Mutations in a minibinder against a Chitinophaga histidine phosphatase family protein

A helical tyrosine with acidic side chains nearby marks the site studied here, on a histidine phosphatase family protein from Chitinophaga. The starting binder was a 66-residue minibinder modelled with its first and third helices against this largely helical surface.

Target sequence: MRYVVILLLSCMACQQPLTERQPVPVSEDSTFLTGVFYLVRHAQECDSTMLTDSGYAKAGALYRFLKDSGVQRIYITPNSSARETAESLRTYAQIDTVTYTPDSSGEDLLYEITRREDWGKRLLIIGQQKTLVPVIRSLKAKAPVDSVKETDYSSLFIVRKSRDTAMCKRIRY

Starting binder sequence: QLKINPNMSEEENLDVAAKELVERIKKGEPKETIAKLAKEFAEALGPDASESLNKRVKMLGEAAKA

The two are predicted to dock like this:
Amino acid sequence: MRYVVILLLSCMACQQPLTERQPVPVSEDSTFLTGVFYLVRHAQECDSTMLTDSGYAKAGALYRFLKDSGVQRIYITPNSSARETAESLRTYAQIDTVTYTPDSSGEDLLYEITRREDWGKRLLIIGQQKTLVPVIRSLKAKAPVDSVKETDYSSLFIVRKSRDTAMCKRIRY
Amino acid sequence: QLKINPNMSEEENLDVAAKELVERIKKGEPKETIAKLAKEFAEALGPDASESLNKRVKMLGEAAKA
Repeated sequence: MRYVVILLLSCMACQQPLTERQPVPVSEDSTFLTGVFYLVRHAQECDSTMLTDSGYAKAGALYRFLKDSGVQRIYITPNSSARETAESLRTYAQIDTVTYTPDSSGEDLLYEITRREDWGKRLLIIGQQKTLVPVIRSLKAKAPVDSVKETDYSSLFIVRKSRDTAMCKRIRY
Repeated sequence: QLKINPNMSEEENLDVAAKELVERIKKGEPKETIAKLAKEFAEALGPDASESLNKRVKMLGEAAKA
């Protein structure tokens, strides 16, 4: 009787060791990634990956809008335009800035957040035109738009995520 | 007046210098004085520092607008 019970538990435990490896979080496993997420596209750039004059003005507006919002870390794509978009927040507000790789699903961003234990925090995500909506959806929120327009550099998406809910709204800055 | 701090990284030196230059601009110091300080600091720091310093001053100046 005890040996049979132990045998059945051993079969279930064999499947449990496959879950001991820390799986890379994907959209289905993002329930623990709680917090407040501010998402913006990097500011306007020219062909040389420098910001335009409008891009520098937009980065300044982002700083003025978010400097007192309690952002604890900034996640940027590894291009110079994203870095310049974050620069005043990094320098004046002294907010730690780290990189992630843009992808079509947001998986690398969620991995980078997970490995730093950045859940339950207020984060700024600077991304690209085509990656913002996928990231919002990977956080289990309904995106308020199907896509970010090529000319839109003024949308700020705010995702408020708990274990039970994820809400996203868009504001202009 | 802008001095390189050898105990700080190049990036930290650029951050400190850019903040100081923006403050001098806000106080209304002459443009020629600002440009001279920036040039001398960047030349002392390294071969690519002038572009980085000028960009940082521009970015921080935009952020400092009311």

All structures and outcomes came from computational prediction, and none from an assay. Each design was made from, and compared with, the best sequence up to that point, called the parent sequence. Mutations always refer to the binder.

1. The first design carried Lys55Trp + Glu62Val, both in helix 3. Lys55 had formed a salt bridge with target Glu84, while Glu62 had packed against target Tyr56 and Ala57 and hydrogen-bonded through its backbone to target Arg64. With these mutations, the predicted association with the target deteriorated sharply. No reliable pose emerged, and the parent sequence was kept. Tryptophan cannot replace a salt bridge and valine tends to weaken helices, so either mutation could have been responsible.

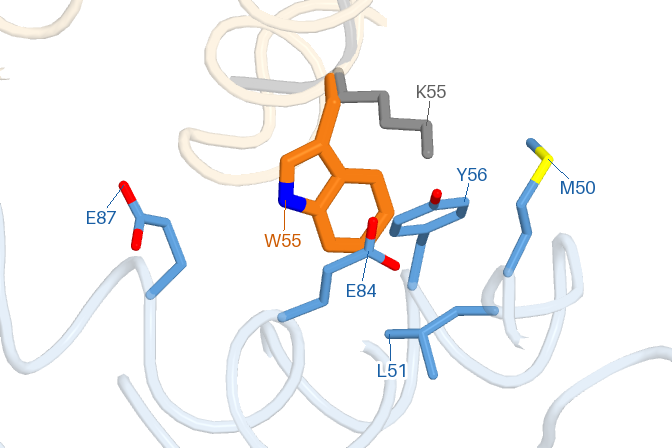
Lys55Trp laid onto the parent pose near target Met50, Tyr56, Glu84 and Glu87, with the old side chain in gray, the new one in orange and target residues in blue. Only one of the repeated predictions is pictured each time, with dashes for its possible hydrogen bonds; only those that persist from model to model count as bonds in the text.

2. Arg56Met altered a helix 3 residue that had formed a salt bridge with target Glu87 while lying close to the like charge of target Arg90. The variant's predicted grip on the target was far looser than before. It could not be placed with confidence and was dropped. Methionine kept a long side chain but no charge, which suggested that pairing with Glu87 outweighed any repulsion from Arg90.

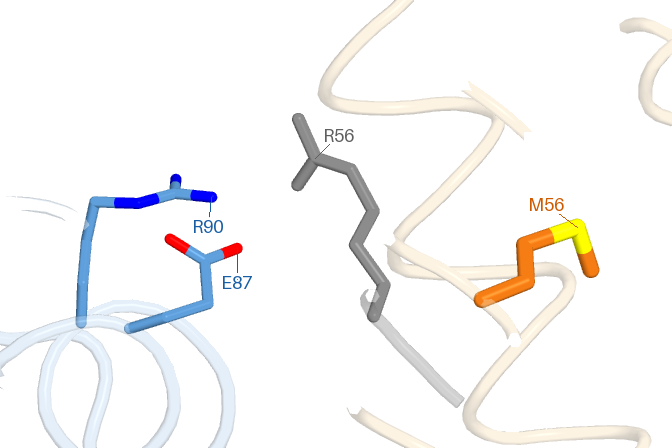
Arg56Met superimposed on the parent pose, with target Glu87 and Arg90.

3. Lys58Asp reversed the charge of a helix 3 residue that had paired with target Asp53 and rested against target Tyr56. Predicted binding deteriorated greatly, leaving no dependable model of the complex, and the mutation was discarded. A short acidic side chain would probably repel Asp53 and offer little surface to the tyrosine ring.

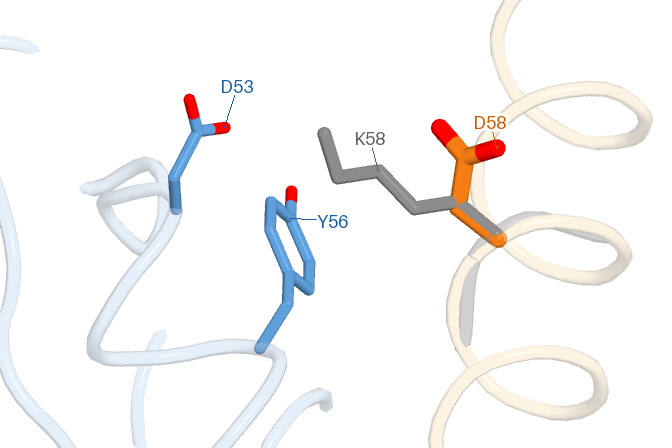
Lys58Asp laid onto the parent pose beside target Asp53 and Tyr56.

4. Lys55Asn changed only the lysine that had formed a salt bridge with target Glu84. It left the modelled hold on the target much looser than that of the parent sequence, which was retained. The binding mode became uncertain. Asparagine is polar but short and neutral, so this position appeared to need charge, reach or both.

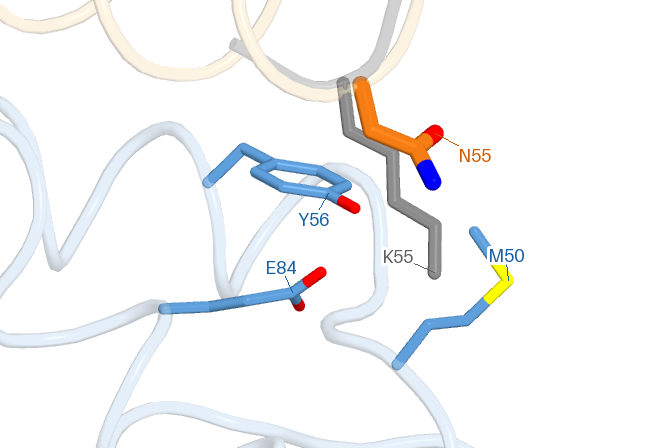
Lys55Asn with target Met50, Tyr56 and Glu84.

5. Met59Gly + Ala63Met changed two residues in helix 3. Met59 had lain against target Tyr56, Glu84 and Glu87, with a hydrogen bond from its backbone to target Ser88, and Ala63 had touched target Tyr63 and Tyr92. With the parent sequence as the baseline, the pair lowered predicted affinity severely. No credible pose was found, and neither mutation was kept. Glycine may have left a cavity and loosened the helix, or methionine may have crowded a space suited to alanine.

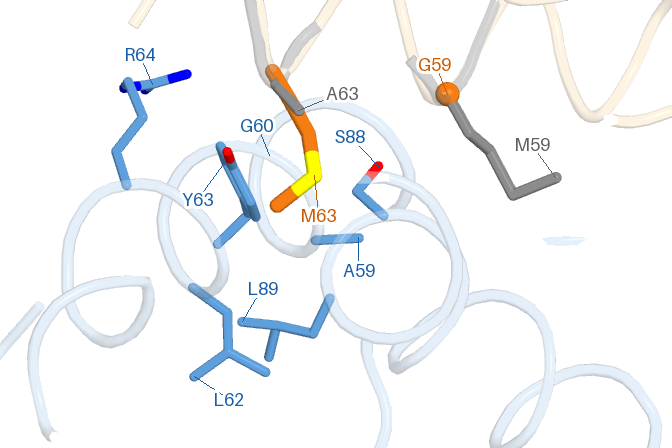
Met59Gly + Ala63Met placed on the parent pose among target residues including Gly60, Tyr63, Arg64 and Ser88.

6. Met59Tyr put an aromatic ring in place of the methionine that had packed against target Tyr56, Glu84 and Glu87. Predicted affinity was lower than for the parent sequence, although the drop was smaller than in the preceding designs. The pose was again uncertain, and methionine stayed. A rigid ring with a hydroxyl group plausibly fitted this space less well than an aliphatic side chain.

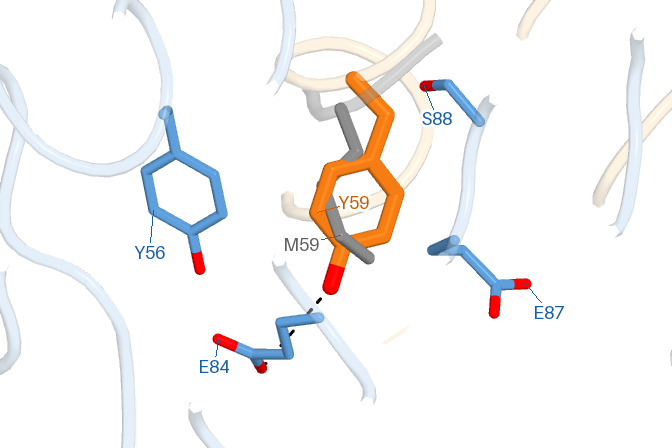
Met59Tyr with target Tyr56, Glu84, Glu87 and Ser88.

7. Lys65Trp replaced a loop residue near the binder's C-terminus that had only grazed target Arg64. With this mutation, the computed association weakened drastically. No trustworthy pose remained, and the design was set aside. The slight original contact did not explain so large an effect.

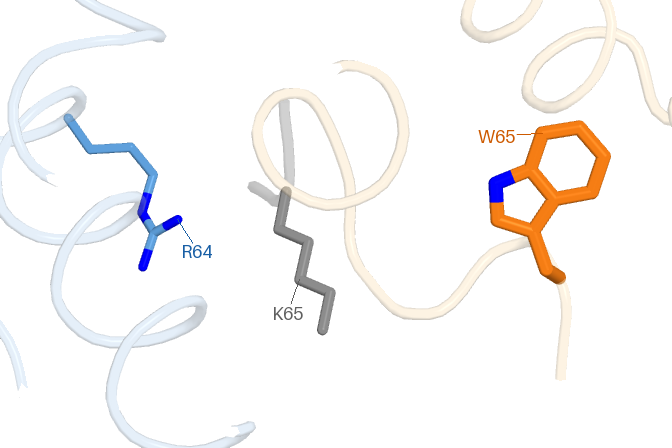
Lys65Trp laid onto the parent pose next to target Arg64.

8. Asp15Glu + Glu62Leu combined mutations in helices 1 and 3. Asp15 had formed a salt bridge with target Arg90 and touched target Thr91, close to the like-charged target Glu87. Glu62 had contacted target Tyr56 and Ala57 and, through its backbone, target Arg64. The variant's modelled grip was much looser than before, with no well-defined pose, and it was not carried forward. The longer acid at position 15 might have approached Glu87 too closely, or leucine might have been a poor substitute for polar Glu62, but the two effects could not be separated.

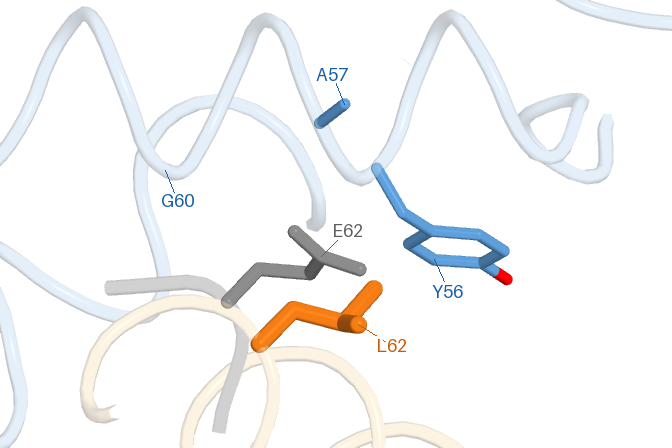
Glu62Leu superimposed on the parent pose, with target Tyr56, Ala57 and Gly60.

9. Lys19Ile changed a helix 1 residue that had packed against target Thr91 and Tyr92 and donated a hydrogen bond to the Thr91 backbone. Predicted binding improved, and this design became the parent sequence. Ile19 gave up the hydrogen bond but still contacted both residues. A hydrophobic side chain probably suited the threonine methyl group and tyrosine ring, without the cost of partly burying a charge.

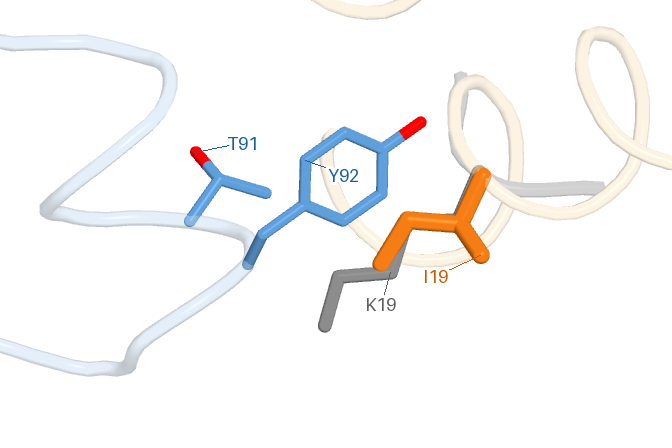
Lys19Ile with target Thr91 and Tyr92.

10. Asp15Gln neutralized the helix 1 residue that had paired with target Arg90, touched target Thr91 and sat near target Glu87. It left the predicted hold on the target far looser. The binder could no longer be positioned reliably, and Asp15 was retained. Any relief of repulsion from Glu87 apparently failed to offset the lost salt bridge, although the extra length of glutamine may also have mattered.

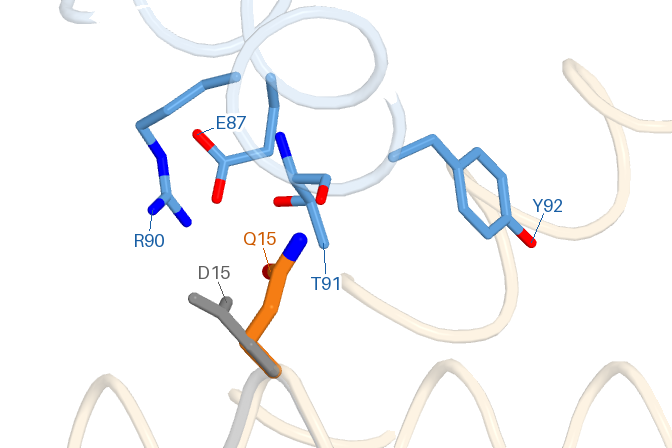
Asp15Gln laid onto the parent pose near target Glu87, Arg90, Thr91 and Tyr92.

11. Lys58Phe + Leu60Ile altered two helix 3 residues. Lys58 had contacted target Asp53 and Tyr56, while Leu60 had packed against target Ser88, Thr91 and Tyr92 and hydrogen-bonded to Tyr92 through its backbone. The pair kept predicted affinity near baseline, and the parent sequence was unchanged. Phe58 lost the salt bridge but stayed against Tyr56, and Ile60 kept only its packing with Tyr92. Elsewhere, binder Glu23 and Lys26 gained hydrogen bonds to target Tyr92, and binder Lys55 gained one to target Tyr56. Binder Met59, Glu62 and Ala63 lost their packing with target Glu84, Tyr56 and Tyr92, respectively. Gains and losses seemed to cancel, so the salt bridge at position 58 was dispensable in at least this combination.

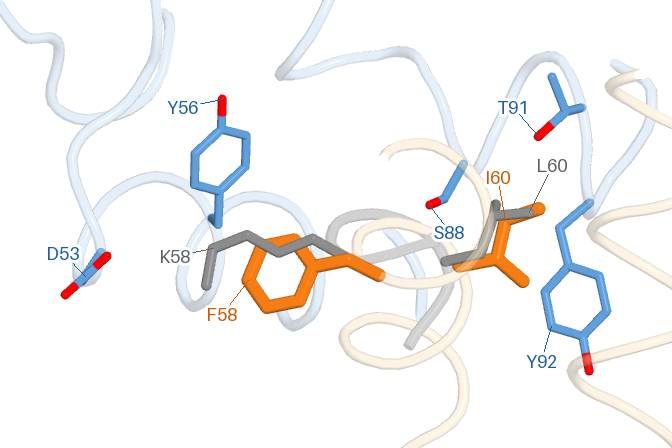
Lys58Phe + Leu60Ile with target Asp53, Tyr56, Ser88, Thr91 and Tyr92.

12. Lys55Glu reversed the charge of the residue paired with target Glu84. Computed affinity was far lower than for the parent sequence. The design yielded no convincing pose and was rejected. Two carboxylates facing each other would be expected to repel, and together with Lys55Asn this pointed to a need for positive charge at position 55.

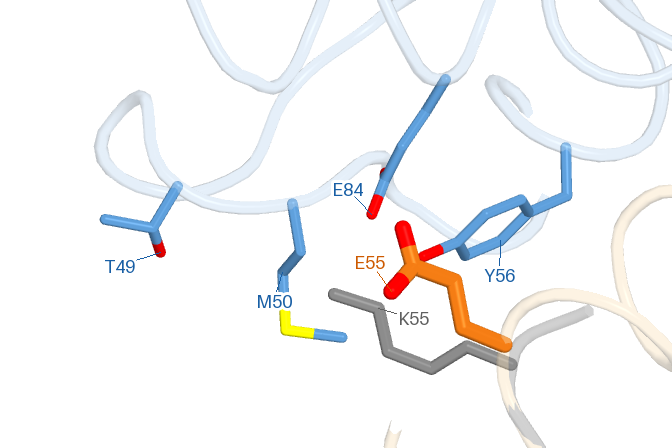
Lys55Glu placed on the parent pose near target Thr49, Met50, Tyr56 and Glu84.

13. Glu11Gln removed the charge from a helix 1 residue that had formed a salt bridge with target Arg90 while lying near target Glu87. With this mutation, the predicted association seemed to hold, and the parent sequence stayed in place. Gln11 still rested against Arg90. The lost attraction may have been balanced by reduced repulsion from Glu87, and binder Asp15 remained available to pair with the arginine.

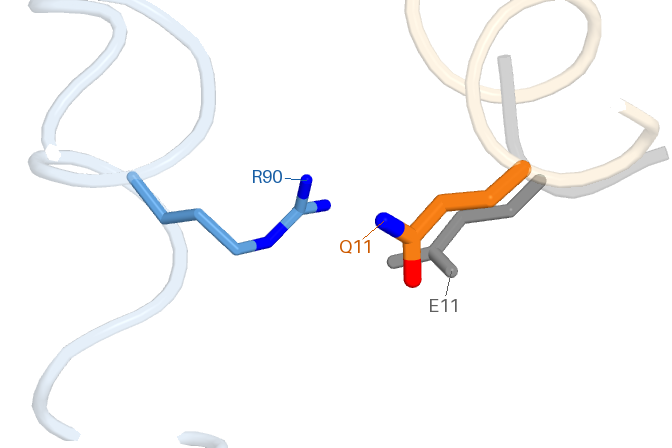
Glu11Gln with target Arg90.

14. Ile19Ser + Arg56Ile replaced the isoleucine that had packed against target Thr91 and Tyr92 and the arginine that had paired with target Glu87. The variant's predicted grip was far looser than before. Its placement was unresolved, and both mutations were dropped. Losing the arginine could have been sufficient, given the result for Arg56Met, so the cost of a small polar residue at position 19 remained unknown.

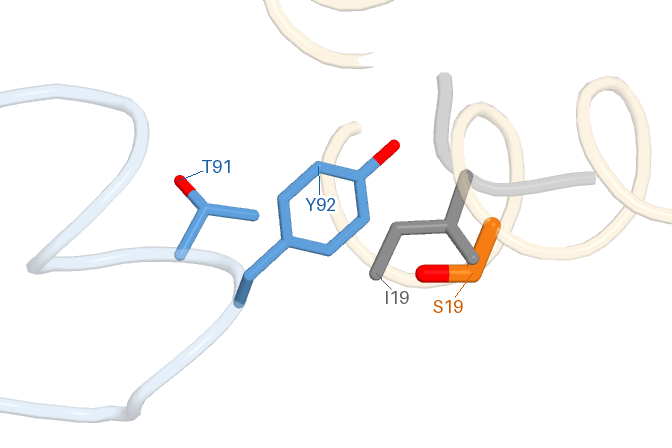
Ile19Ser laid onto the parent pose beside target Thr91 and Tyr92.

15. Lys58Arg conserved the charge of the residue that had formed a salt bridge with target Asp53 and packed against target Tyr56. Modelled binding improved, and the design became the new parent sequence. Arg58 kept both interactions, while binder Glu11 lost its salt bridge to target Arg90. The contacts alone did not account for the gain, but the flat guanidinium group may have paired better with the carboxylate and covered more of the aromatic ring.

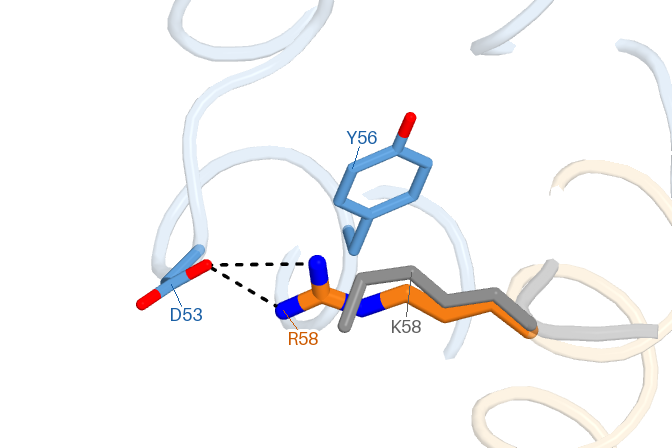
Lys58Arg with target Asp53 and Tyr56.

16. Arg58Glu placed an acid where the arginine had engaged target Asp53 and Tyr56. It left the computed hold on the target much looser, without a reliable pose, and Arg58 was kept. Both aspartate and the longer glutamate had now fared badly here, whereas neutral phenylalanine had been tolerated alongside Leu60Ile. Repulsion from Asp53 was therefore a likelier cause than the missing salt bridge alone.

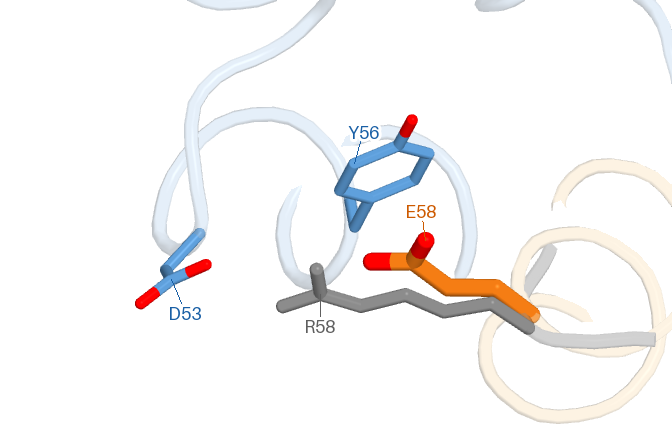
Arg58Glu superimposed on the parent pose, with target Asp53 and Tyr56.

17. Arg56Leu substituted a helix-favoring hydrophobic residue for the arginine that had paired with target Glu87 near target Arg90. Relative to the parent sequence, it lowered predicted affinity steeply. No confident model of the complex resulted, and the arginine stayed. As with methionine, the likely reason was that a nonpolar side chain had little to offer this charged patch.

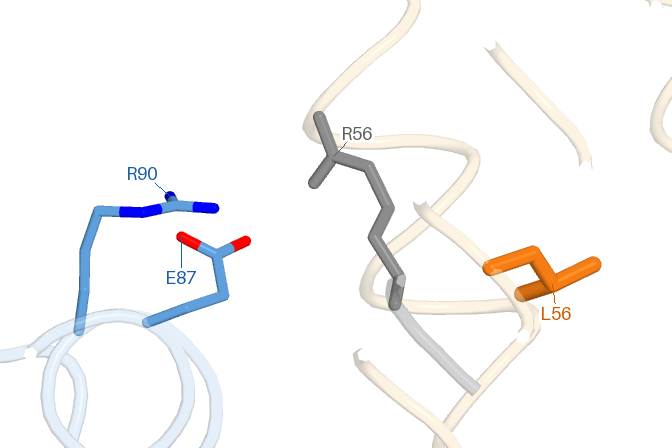
Arg56Leu laid onto the parent pose near target Glu87 and Arg90.

18. Lys55Arg + Met59Ile changed residues one turn apart in helix 3. Lys55 had paired with target Glu84, and Met59 had packed against target Tyr56, Glu84 and Glu87, with its backbone hydrogen-bonded to target Ser88. Predicted affinity was higher than for the parent sequence, and both mutations were adopted. Arg55 preserved the salt bridge and also reached a target loop, hydrogen-bonding to the Thr49 backbone and packing against Met50. Ile59 kept the contacts of methionine, and binder Glu11 regained its salt bridge to target Arg90. The reach of arginine and the lower flexibility of isoleucine could each have helped, but neither mutation was tested alone.

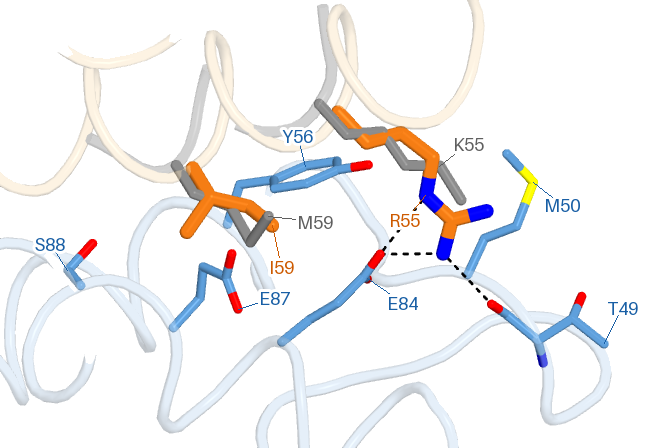
Lys55Arg + Met59Ile with target Thr49, Met50, Tyr56, Glu84, Glu87 and Ser88.

The best sequence overall was design 18, which carried Lys19Ile + Lys55Arg + Lys58Arg + Met59Ile. It had a confidently modelled interface and was predicted to bind far better than the starting binder.

Final binder sequence: QLKINPNMSEEENLDVAAIELVERIKKGEPKETIAKLAKEFAEALGPDASESLNRRVRILGEAAKA

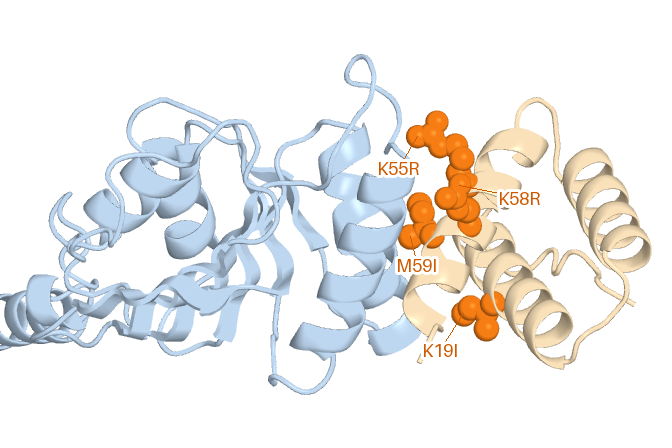
The final complex, with the target in pale blue, the binder in pale orange and side chains that differ from the start as orange spheres.

The predictions favored long, positively charged side chains on helix 3, with binder positions 55, 56 and 58 facing target Glu84, Glu87 and Asp53, respectively. The best design had arginine at all three. On helix 1, they favored keeping Asp15 against target Arg90, whereas the charge on binder Glu11 appeared optional. Aliphatic side chains suited binder position 19, with isoleucine against target Thr91, and position 59, with methionine or isoleucine against target Tyr56. Binder Leu60, Glu62 and Ala63 completed the interface around target Tyr92, Arg64 and Tyr63, but were mutated only in combinations, so their individual requirements remained open. The predictions disfavored acids at binder positions 55 and 58, asparagine at 55, hydrophobic replacements at 56, glutamine at 15, tyrosine at 59 and, for reasons that remained unclear, tryptophan at 65.